# Side-chain substitutions in a minibinder against a RelE/StbE family toxin

The target is a bacterial RelE/StbE family addiction module toxin.

Target sequence: MIKSFADSETEKIWKGYKSSKLPPEIHKRAFAKLLIINSAEKEDDLRIPPGNKFEHLLGDLKDYYSIRINNQWRIQFKFLNNEAYEVQIVDYH

Starting minibinder sequence: SGDESFEKYRKFMMDFSPLVEELARNSGNPDDVFEKVFKKMKDIAEKNGIDWSDFDEDEKEDIREIIVKVIKRQKREQNQ

The two are predicted to dock like this:
Amino acid sequence: MIKSFADSETEKIWKGYKSSKLPPEIHKRAFAKLLIINSAEKEDDLRIPPGNKFEHLLGDLKDYYSIRINNQWRIQFKFLNNEAYEVQIVDYH
Amino acid sequence: SGDESFEKYRKFMMDFSPLVEELARNSGNPDDVFEKVFKKMKDIAEKNGIDWSDFDEDEKEDIREIIVKVIKRQKREQNQ
Repeated sequence: MIKSFADSETEKIWKGYKSSKLPPEIHKRAFAKLLIINSAEKEDDLRIPPGNKFEHLLGDLKDYYSIRINNQWRIQFKFLNNEAYEVQIVDYH
Repeated sequence: SGDESFEKYRKFMMDFSPLVEELARNSGNPDDVFEKVFKKMKDIAEKNGIDWSDFDEDEKEDIREIIVKVIKRQKREQNQ
């Protein structure tokens, strides 16, 4: 279950509002990936399918994970007690 | 406009999740749930004013992944 967002633009997508700061072409796919995170039992469930390009981040972000929206965009999140926190759509190019 | 397209998509996806949860409660077999969900997809799309043929392969794959995750989470909760 998603419990918090790290920014207002990601929260807009989740609530069904359009974001002027995020590319319109990713809104549907971003929402679908948010639903996937919301439905996951554990972060390890997101390793499958491999198209998610699931990563456990390193360094200052060692408590965070990411899954892919497309070649340029990912969703970054913290996962604790079967819940997702600080969920954020991030630019990875 | 892109605003109306995204809102229709989100509404469809939100209505879809309760259907998967209902079917998962009524069947312990994930393959049976998959079959029933796909049989109902046309009906749900029509009720939300969406043509199923408008979905590309990436969107269909995302829907399939959502089904798998919901079934797995639901199955764990049923055993508690």

All structures here are computed models, and every effect on binding is a prediction drawn from them rather than a measurement.

## The binder's N-terminal loop and first helix

The first trial makes the substitution Gly2Glu in the binder's N-terminal loop, where the glycine backbone forms a hydrogen bond with target Lys18. Predicted affinity falls, and the starting sequence remains the working design. Glu2 makes no stable contact with the target, despite its potential to pair with a lysine. Glycine can adopt backbone angles that other residues resist, which may be what the original hydrogen bond requires.

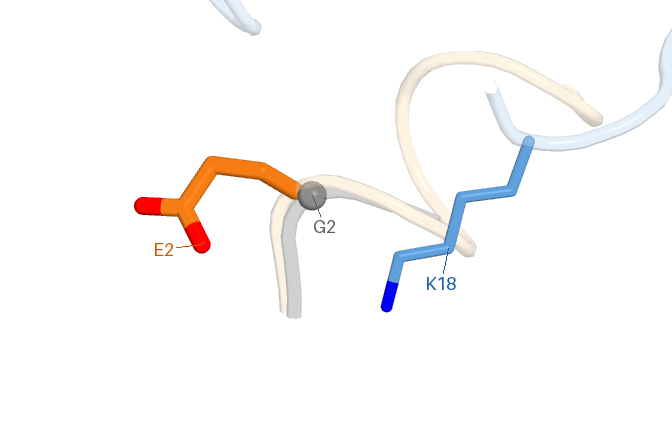
Gly2Glu near target Lys18, with the old side chain in gray, the new one in orange and target residues in blue, as in all the close-ups. The close-ups each come from a single predicted structure, whose polar contacts are dashed; the text follows the consensus of the predictions, so the two can differ.

Phe6Leu alters a residue in the binder's first helix whose ring lies against target Ile13, Gly16, His27, Lys28 and Phe31. The modelled interface deteriorates severely, and Phe6 is kept. The variant cannot be placed reliably on the target, so its contacts are unknown. Leucine is hydrophobic but smaller and branched, and it probably cannot fill a site that suits a broad, flat ring.

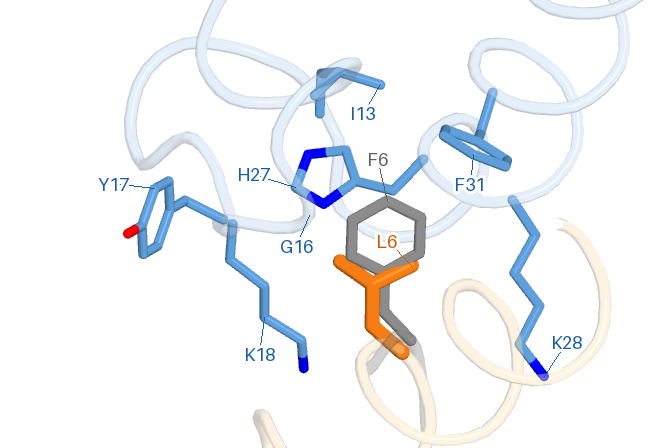
Phe6Leu among target Ile13, Gly16, Tyr17, Lys18, His27, Lys28 and Phe31.

Farther along the same helix, Met13Leu replaces a methionine that rests on target Phe31 and Leu35. Predicted affinity rises, and Leu13 enters the working design. The leucine retains these neighbours and also reaches target Ala32, while the binder's acidic residues rearrange around target Arg29. A branched, less flexible side chain plausibly fits this hydrophobic face of the target helix more snugly.

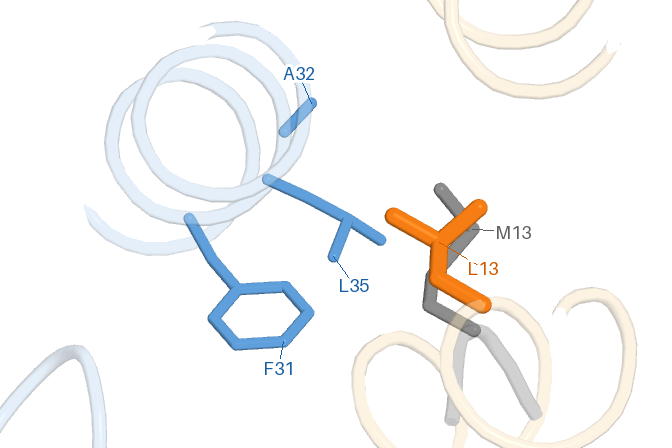
Met13Leu beside target Phe31, Ala32 and Leu35.

## Around target Lys28 and Phe31

In the binder's third helix, Glu59Gly removes a side chain that only grazes target Arg29. Predicted affinity falls sharply, so the substitution is discarded. Gly59 is in similarly marginal contact, and the contacts do not account for so large an effect. Glycine may destabilize the helix, and the substitution also removes a negative charge near a basic stretch of the target.

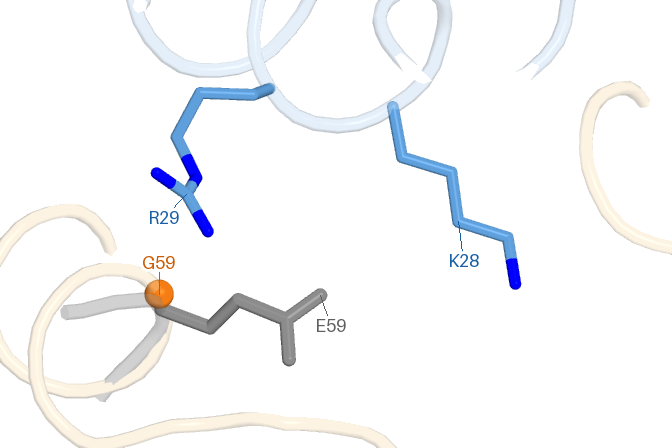
Glu59Gly near target Lys28 and Arg29.

The next trial, Tyr9Glu, concerns a first-helix tyrosine that lies against target Lys28. The modelled interface deteriorates, and the working design retains Tyr9. Glu9 still touches the lysine, but the salt bridge that appears there comes from binder Glu59. Meanwhile, binder Ser5 loses its hydrogen bond to Lys28, and binder Asp3 no longer packs against target Lys18. An aromatic ring may support the lysine's long hydrocarbon stem better than a carboxylate does.

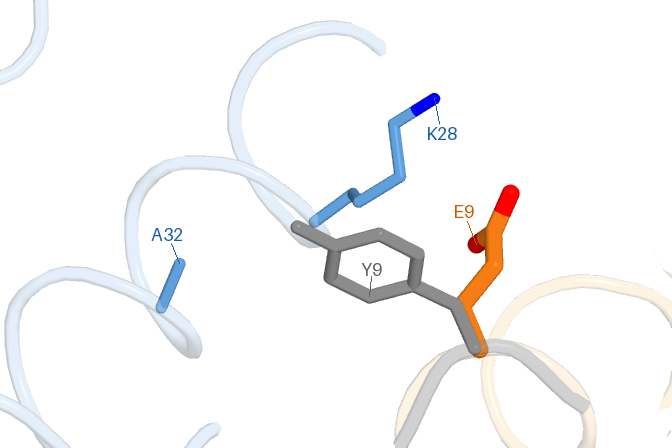
Tyr9Glu with target Lys28 and Ala32.

Arg10His and Ile44Leu are then made together. Binder Arg10 hydrogen-bonds to the backbone of target Trp14 and touches Lys15, Gly16 and Phe31, whereas Ile44, in the binder's second helix, has no persistent target contact. Predicted affinity rises, and both substitutions are carried forward.

His10 preserves the arginine's contacts and adds a hydrogen bond to the backbone of target Gly16, while Leu44 remains away from the target. Binder Phe6 now reaches target Tyr17 and binder Tyr9 reaches Phe31, although Leu13 slips away from target Ala32. The compact imidazole may suit this exposed backbone, but Leu44 could act through the binder's own packing, and the trial cannot separate their effects.

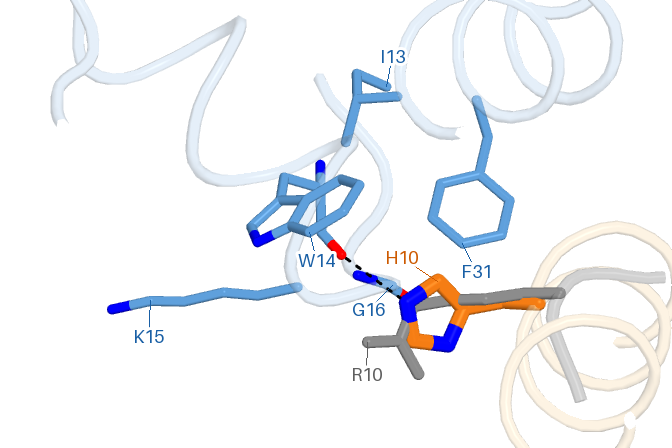
Arg10His beside target Ile13, Trp14, Lys15, Gly16 and Phe31.

Leu13Asp returns to the binder position that now contacts target Phe31 and Leu35. The modelled interface deteriorates drastically, and Leu13 stays. No trustworthy binding arrangement emerges for the variant. Methionine and leucine are both accommodated here, which suggests a need for a nonpolar side chain. Aspartate would have to shed water against a surface that offers nothing to compensate its charge.

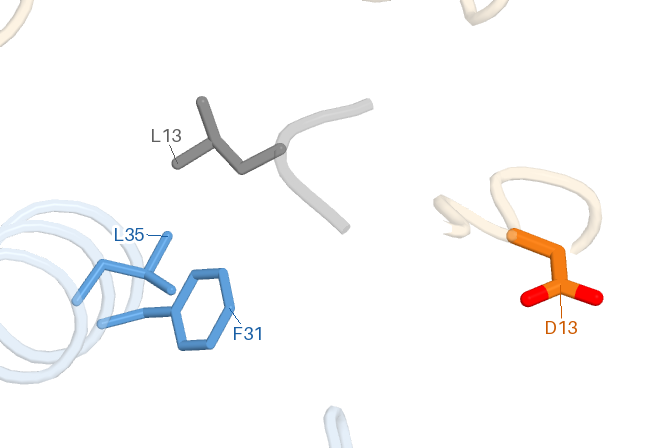
Leu13Asp near target Phe31 and Leu35, with the variant superimposed on the earlier design's pose.

## The binder's third helix and target residues 41 to 49

Glu65Arg reverses the charge of a third-helix residue that lies against target Ile48 and Pro49. Predicted affinity falls, leaving Glu65 in the working design. Arg65 keeps that packing and engages target Asp45 through a salt bridge and a backbone hydrogen bond. Binder Lys69, however, gives up its contact with target Ile36 and its hydrogen bonds to the backbones of Asp45 and Ile48, forming salt bridges with Glu41 and Asp45 instead. The arginine appears to displace its neighbour from interactions worth more than the new charge pairs.

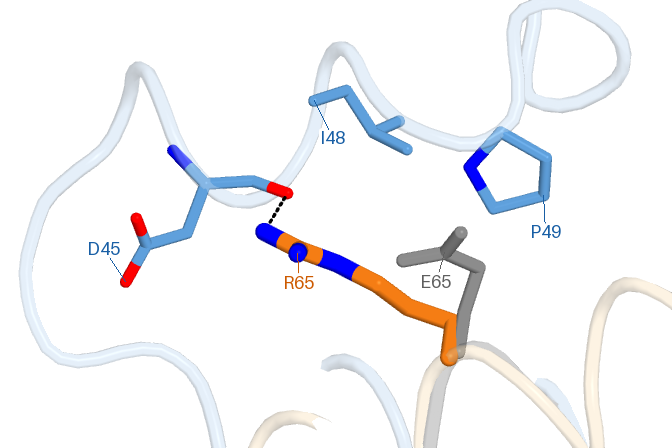
Glu65Arg with target Asp45, Ile48 and Pro49.

Near the binder's C-terminus, Arg76His replaces an arginine that touches target Glu41 and forms a salt bridge with it. Predicted affinity is essentially unchanged, and the working design keeps Arg76. His76 still lies against the glutamate and now hydrogen-bonds to it. A polar partner seems sufficient here, with little to be gained from a full positive charge.

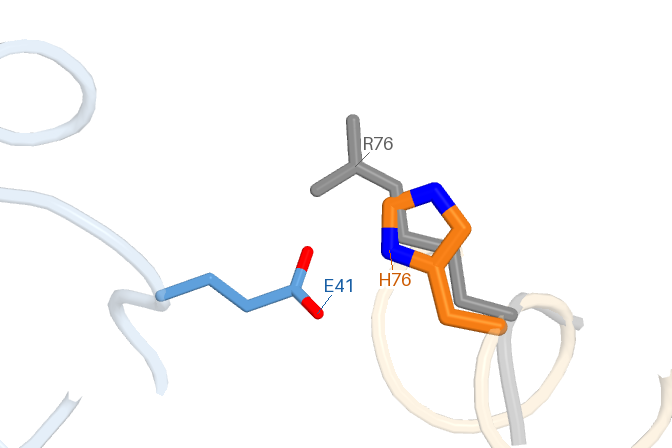
Arg76His beside target Glu41.

Glu61Met changes another third-helix residue, one that rests against target Pro49. The modelled interface holds steady, and the substitution is not adopted. Met61 makes the same contact with the proline, which suggests that either long side chain can supply this packing, regardless of charge.

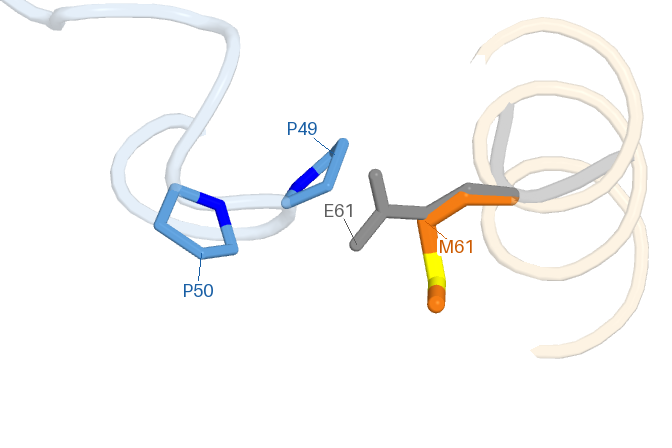
Glu61Met near target Pro49 and Pro50.

## The two ends of the interface

Back in the binder's N-terminal loop, Glu4Val replaces a glutamate with no lasting target contact. The modelled interface improves, and Val4 joins the working design. Its backbone hydrogen-bonds to target Lys28, and binder Glu59 now packs against that lysine and forms a salt bridge with it. Binder Asp62 shifts its packing from target Lys33 to Ala32, while the contacts of binder Tyr9 with Phe31 and binder Glu61 with Pro49 lapse. Because the new bond at position 4 uses the main chain, the branched valine probably helps indirectly, by restricting the loop's conformation.

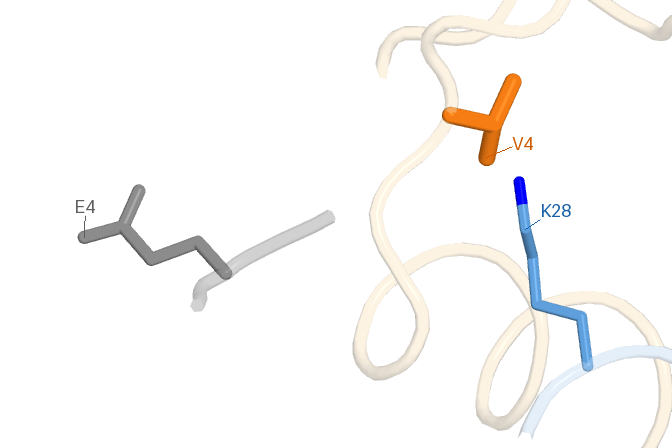
Glu4Val near target Lys28, with the earlier binder superimposed on the variant's pose.

At the opposite end, Lys69His alters the third-helix lysine that touches target Asp45 and hydrogen-bonds to the backbones of Asp45 and Ile48. Predicted affinity rises, and the substitution is retained. His69 preserves these interactions, adds a hydrogen bond to target Ser39 and lies against Ile36. Binder Leu13 also regains target Ala32, and binder Lys72 reaches Ile48, although the salt bridge between binder Glu7 and target Lys18 is lost. Histidine likely suits this site because its rigid ring combines hydrogen-bonding nitrogens with a flat surface for packing.

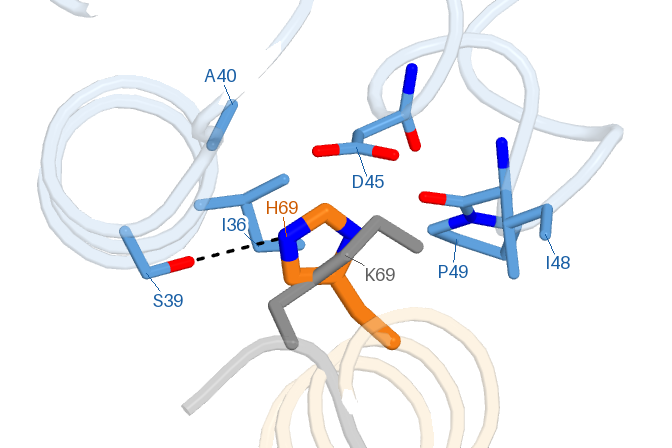
Lys69His among target Ile36, Ser39, Ala40, Asp45, Ile48 and Pro49.

Ser5Pro is made in the N-terminal loop, where the binder's serine now only brushes target Lys28. There is no appreciable change in predicted affinity, and Ser5 stays. Pro5 is just as peripheral, although binder Glu61 loses a salt bridge with target Arg29. The loop seems to tolerate a constrained backbone here without benefiting from it.

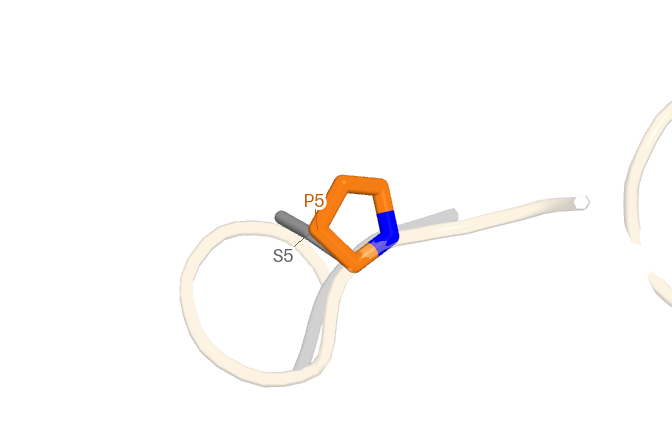
Ser5Pro, with no target residue near enough to be drawn.

## Along the target helix from Lys28 to Leu35

Asp58Met replaces a third-helix aspartate that forms a salt bridge with target Arg29. The modelled interface is about as favorable as before, and the working design is left unaltered. Met58 scarcely reaches the arginine, binder Glu61 also loses its bridge to it, and binder Arg73 leaves target Ala40. These charge pairs may contribute little, perhaps because binder Asp62 remains available to partner Arg29.

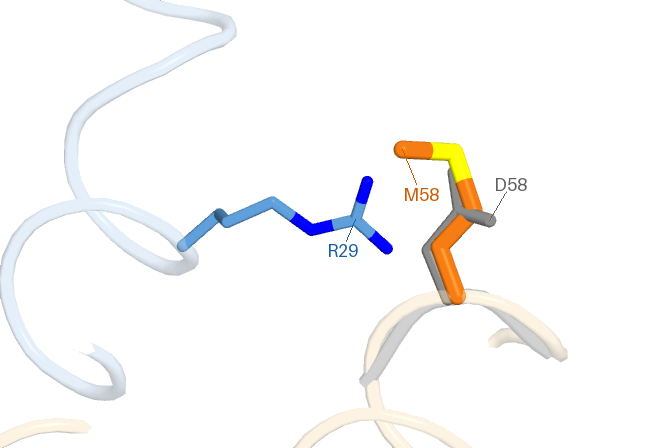
Asp58Met beside target Arg29.

Tyr9Phe removes the hydroxyl from the binder ring that lies against target Lys28. Predicted affinity stays level, so Tyr9 is kept. Phe9 packs against the lysine as the tyrosine does, with minor rearrangements in the third helix. Taken with the decline seen for glutamate, this suggests that the ring is the useful feature and the hydroxyl is dispensable.

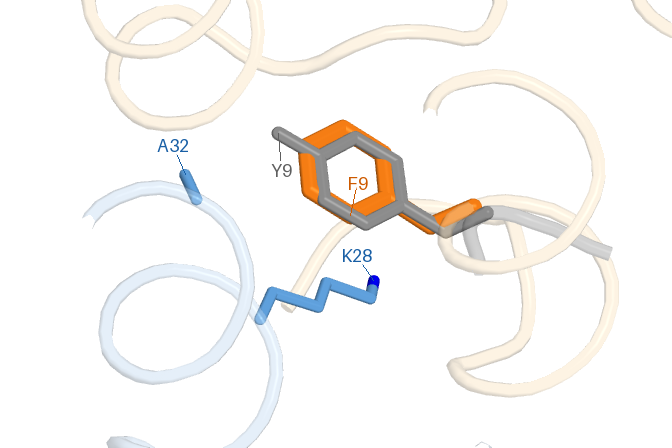
Tyr9Phe with target Lys28 and Ala32.

Met14Val shortens a first-helix side chain that touches target Phe31. The modelled interface neither improves nor deteriorates appreciably, and Met14 remains. Val14 still reaches the phenylalanine, so a small nonpolar group appears to be enough at this position.

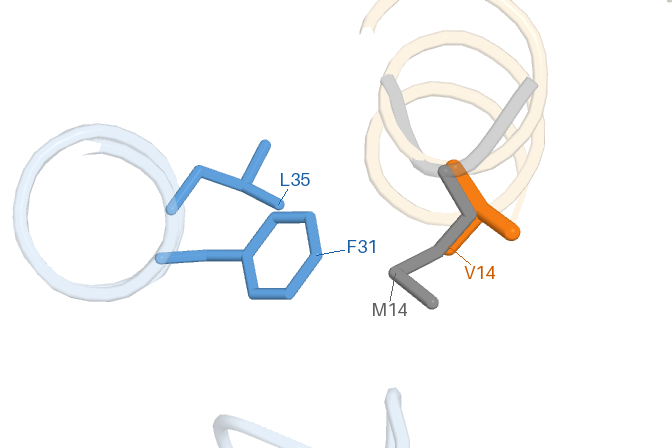
Met14Val near target Phe31 and Leu35.

## What the target asks of a binder

The best design carries Glu4Val, Arg10His, Met13Leu, Ile44Leu and Lys69His. Its complex is modelled with confidence, and its predicted affinity is far above that of the starting design.

Final sequence: SGDVSFEKYHKFLMDFSPLVEELARNSGNPDDVFEKVFKKMKDLAEKNGIDWSDFDEDEKEDIREIIVHVIKRQKREQNQ

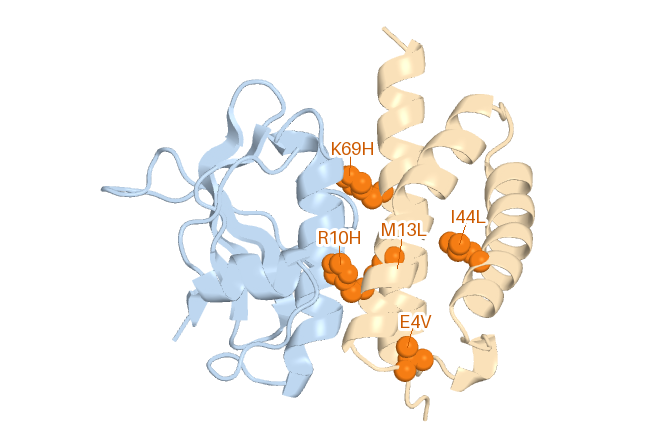
The whole final complex, with the target in pale blue, the binder in pale orange and the side chains that differ from the start as orange spheres.

The predictions favor a first helix that covers the surface around target Phe31 with well-fitted nonpolar side chains. Binder position 6 needs a large ring such as phenylalanine, and position 13 a hydrophobic residue, with leucine preferred to methionine. Position 9 favors an aromatic ring against target Lys28, while position 14 accepts methionine or valine.

On either side of this patch, the models favor hydrogen bonds involving main-chain groups. Histidine at binder position 69 engages the backbones of target Asp45 and Ile48 while also contacting Ile36 and Ser39. Histidine at position 10 meets the backbones of target Trp14 and Gly16, although its benefit is seen only together with Leu44. In the binder's N-terminal loop, glycine at position 2 and valine at position 4 are preferred to glutamate.

The acidic residues of the third helix complement target Lys28, Arg29 and Lys33, yet binder positions 58 and 61 each tolerate methionine, and positions 5 and 76 also allow some change. The predictions argue against shrinking Phe6 to leucine, placing an acid at position 9 or 13, putting glycine into the helix at position 59, and introducing an arginine at position 65, where new salt bridges come at the expense of a neighbour's hydrogen bonds to the target backbone.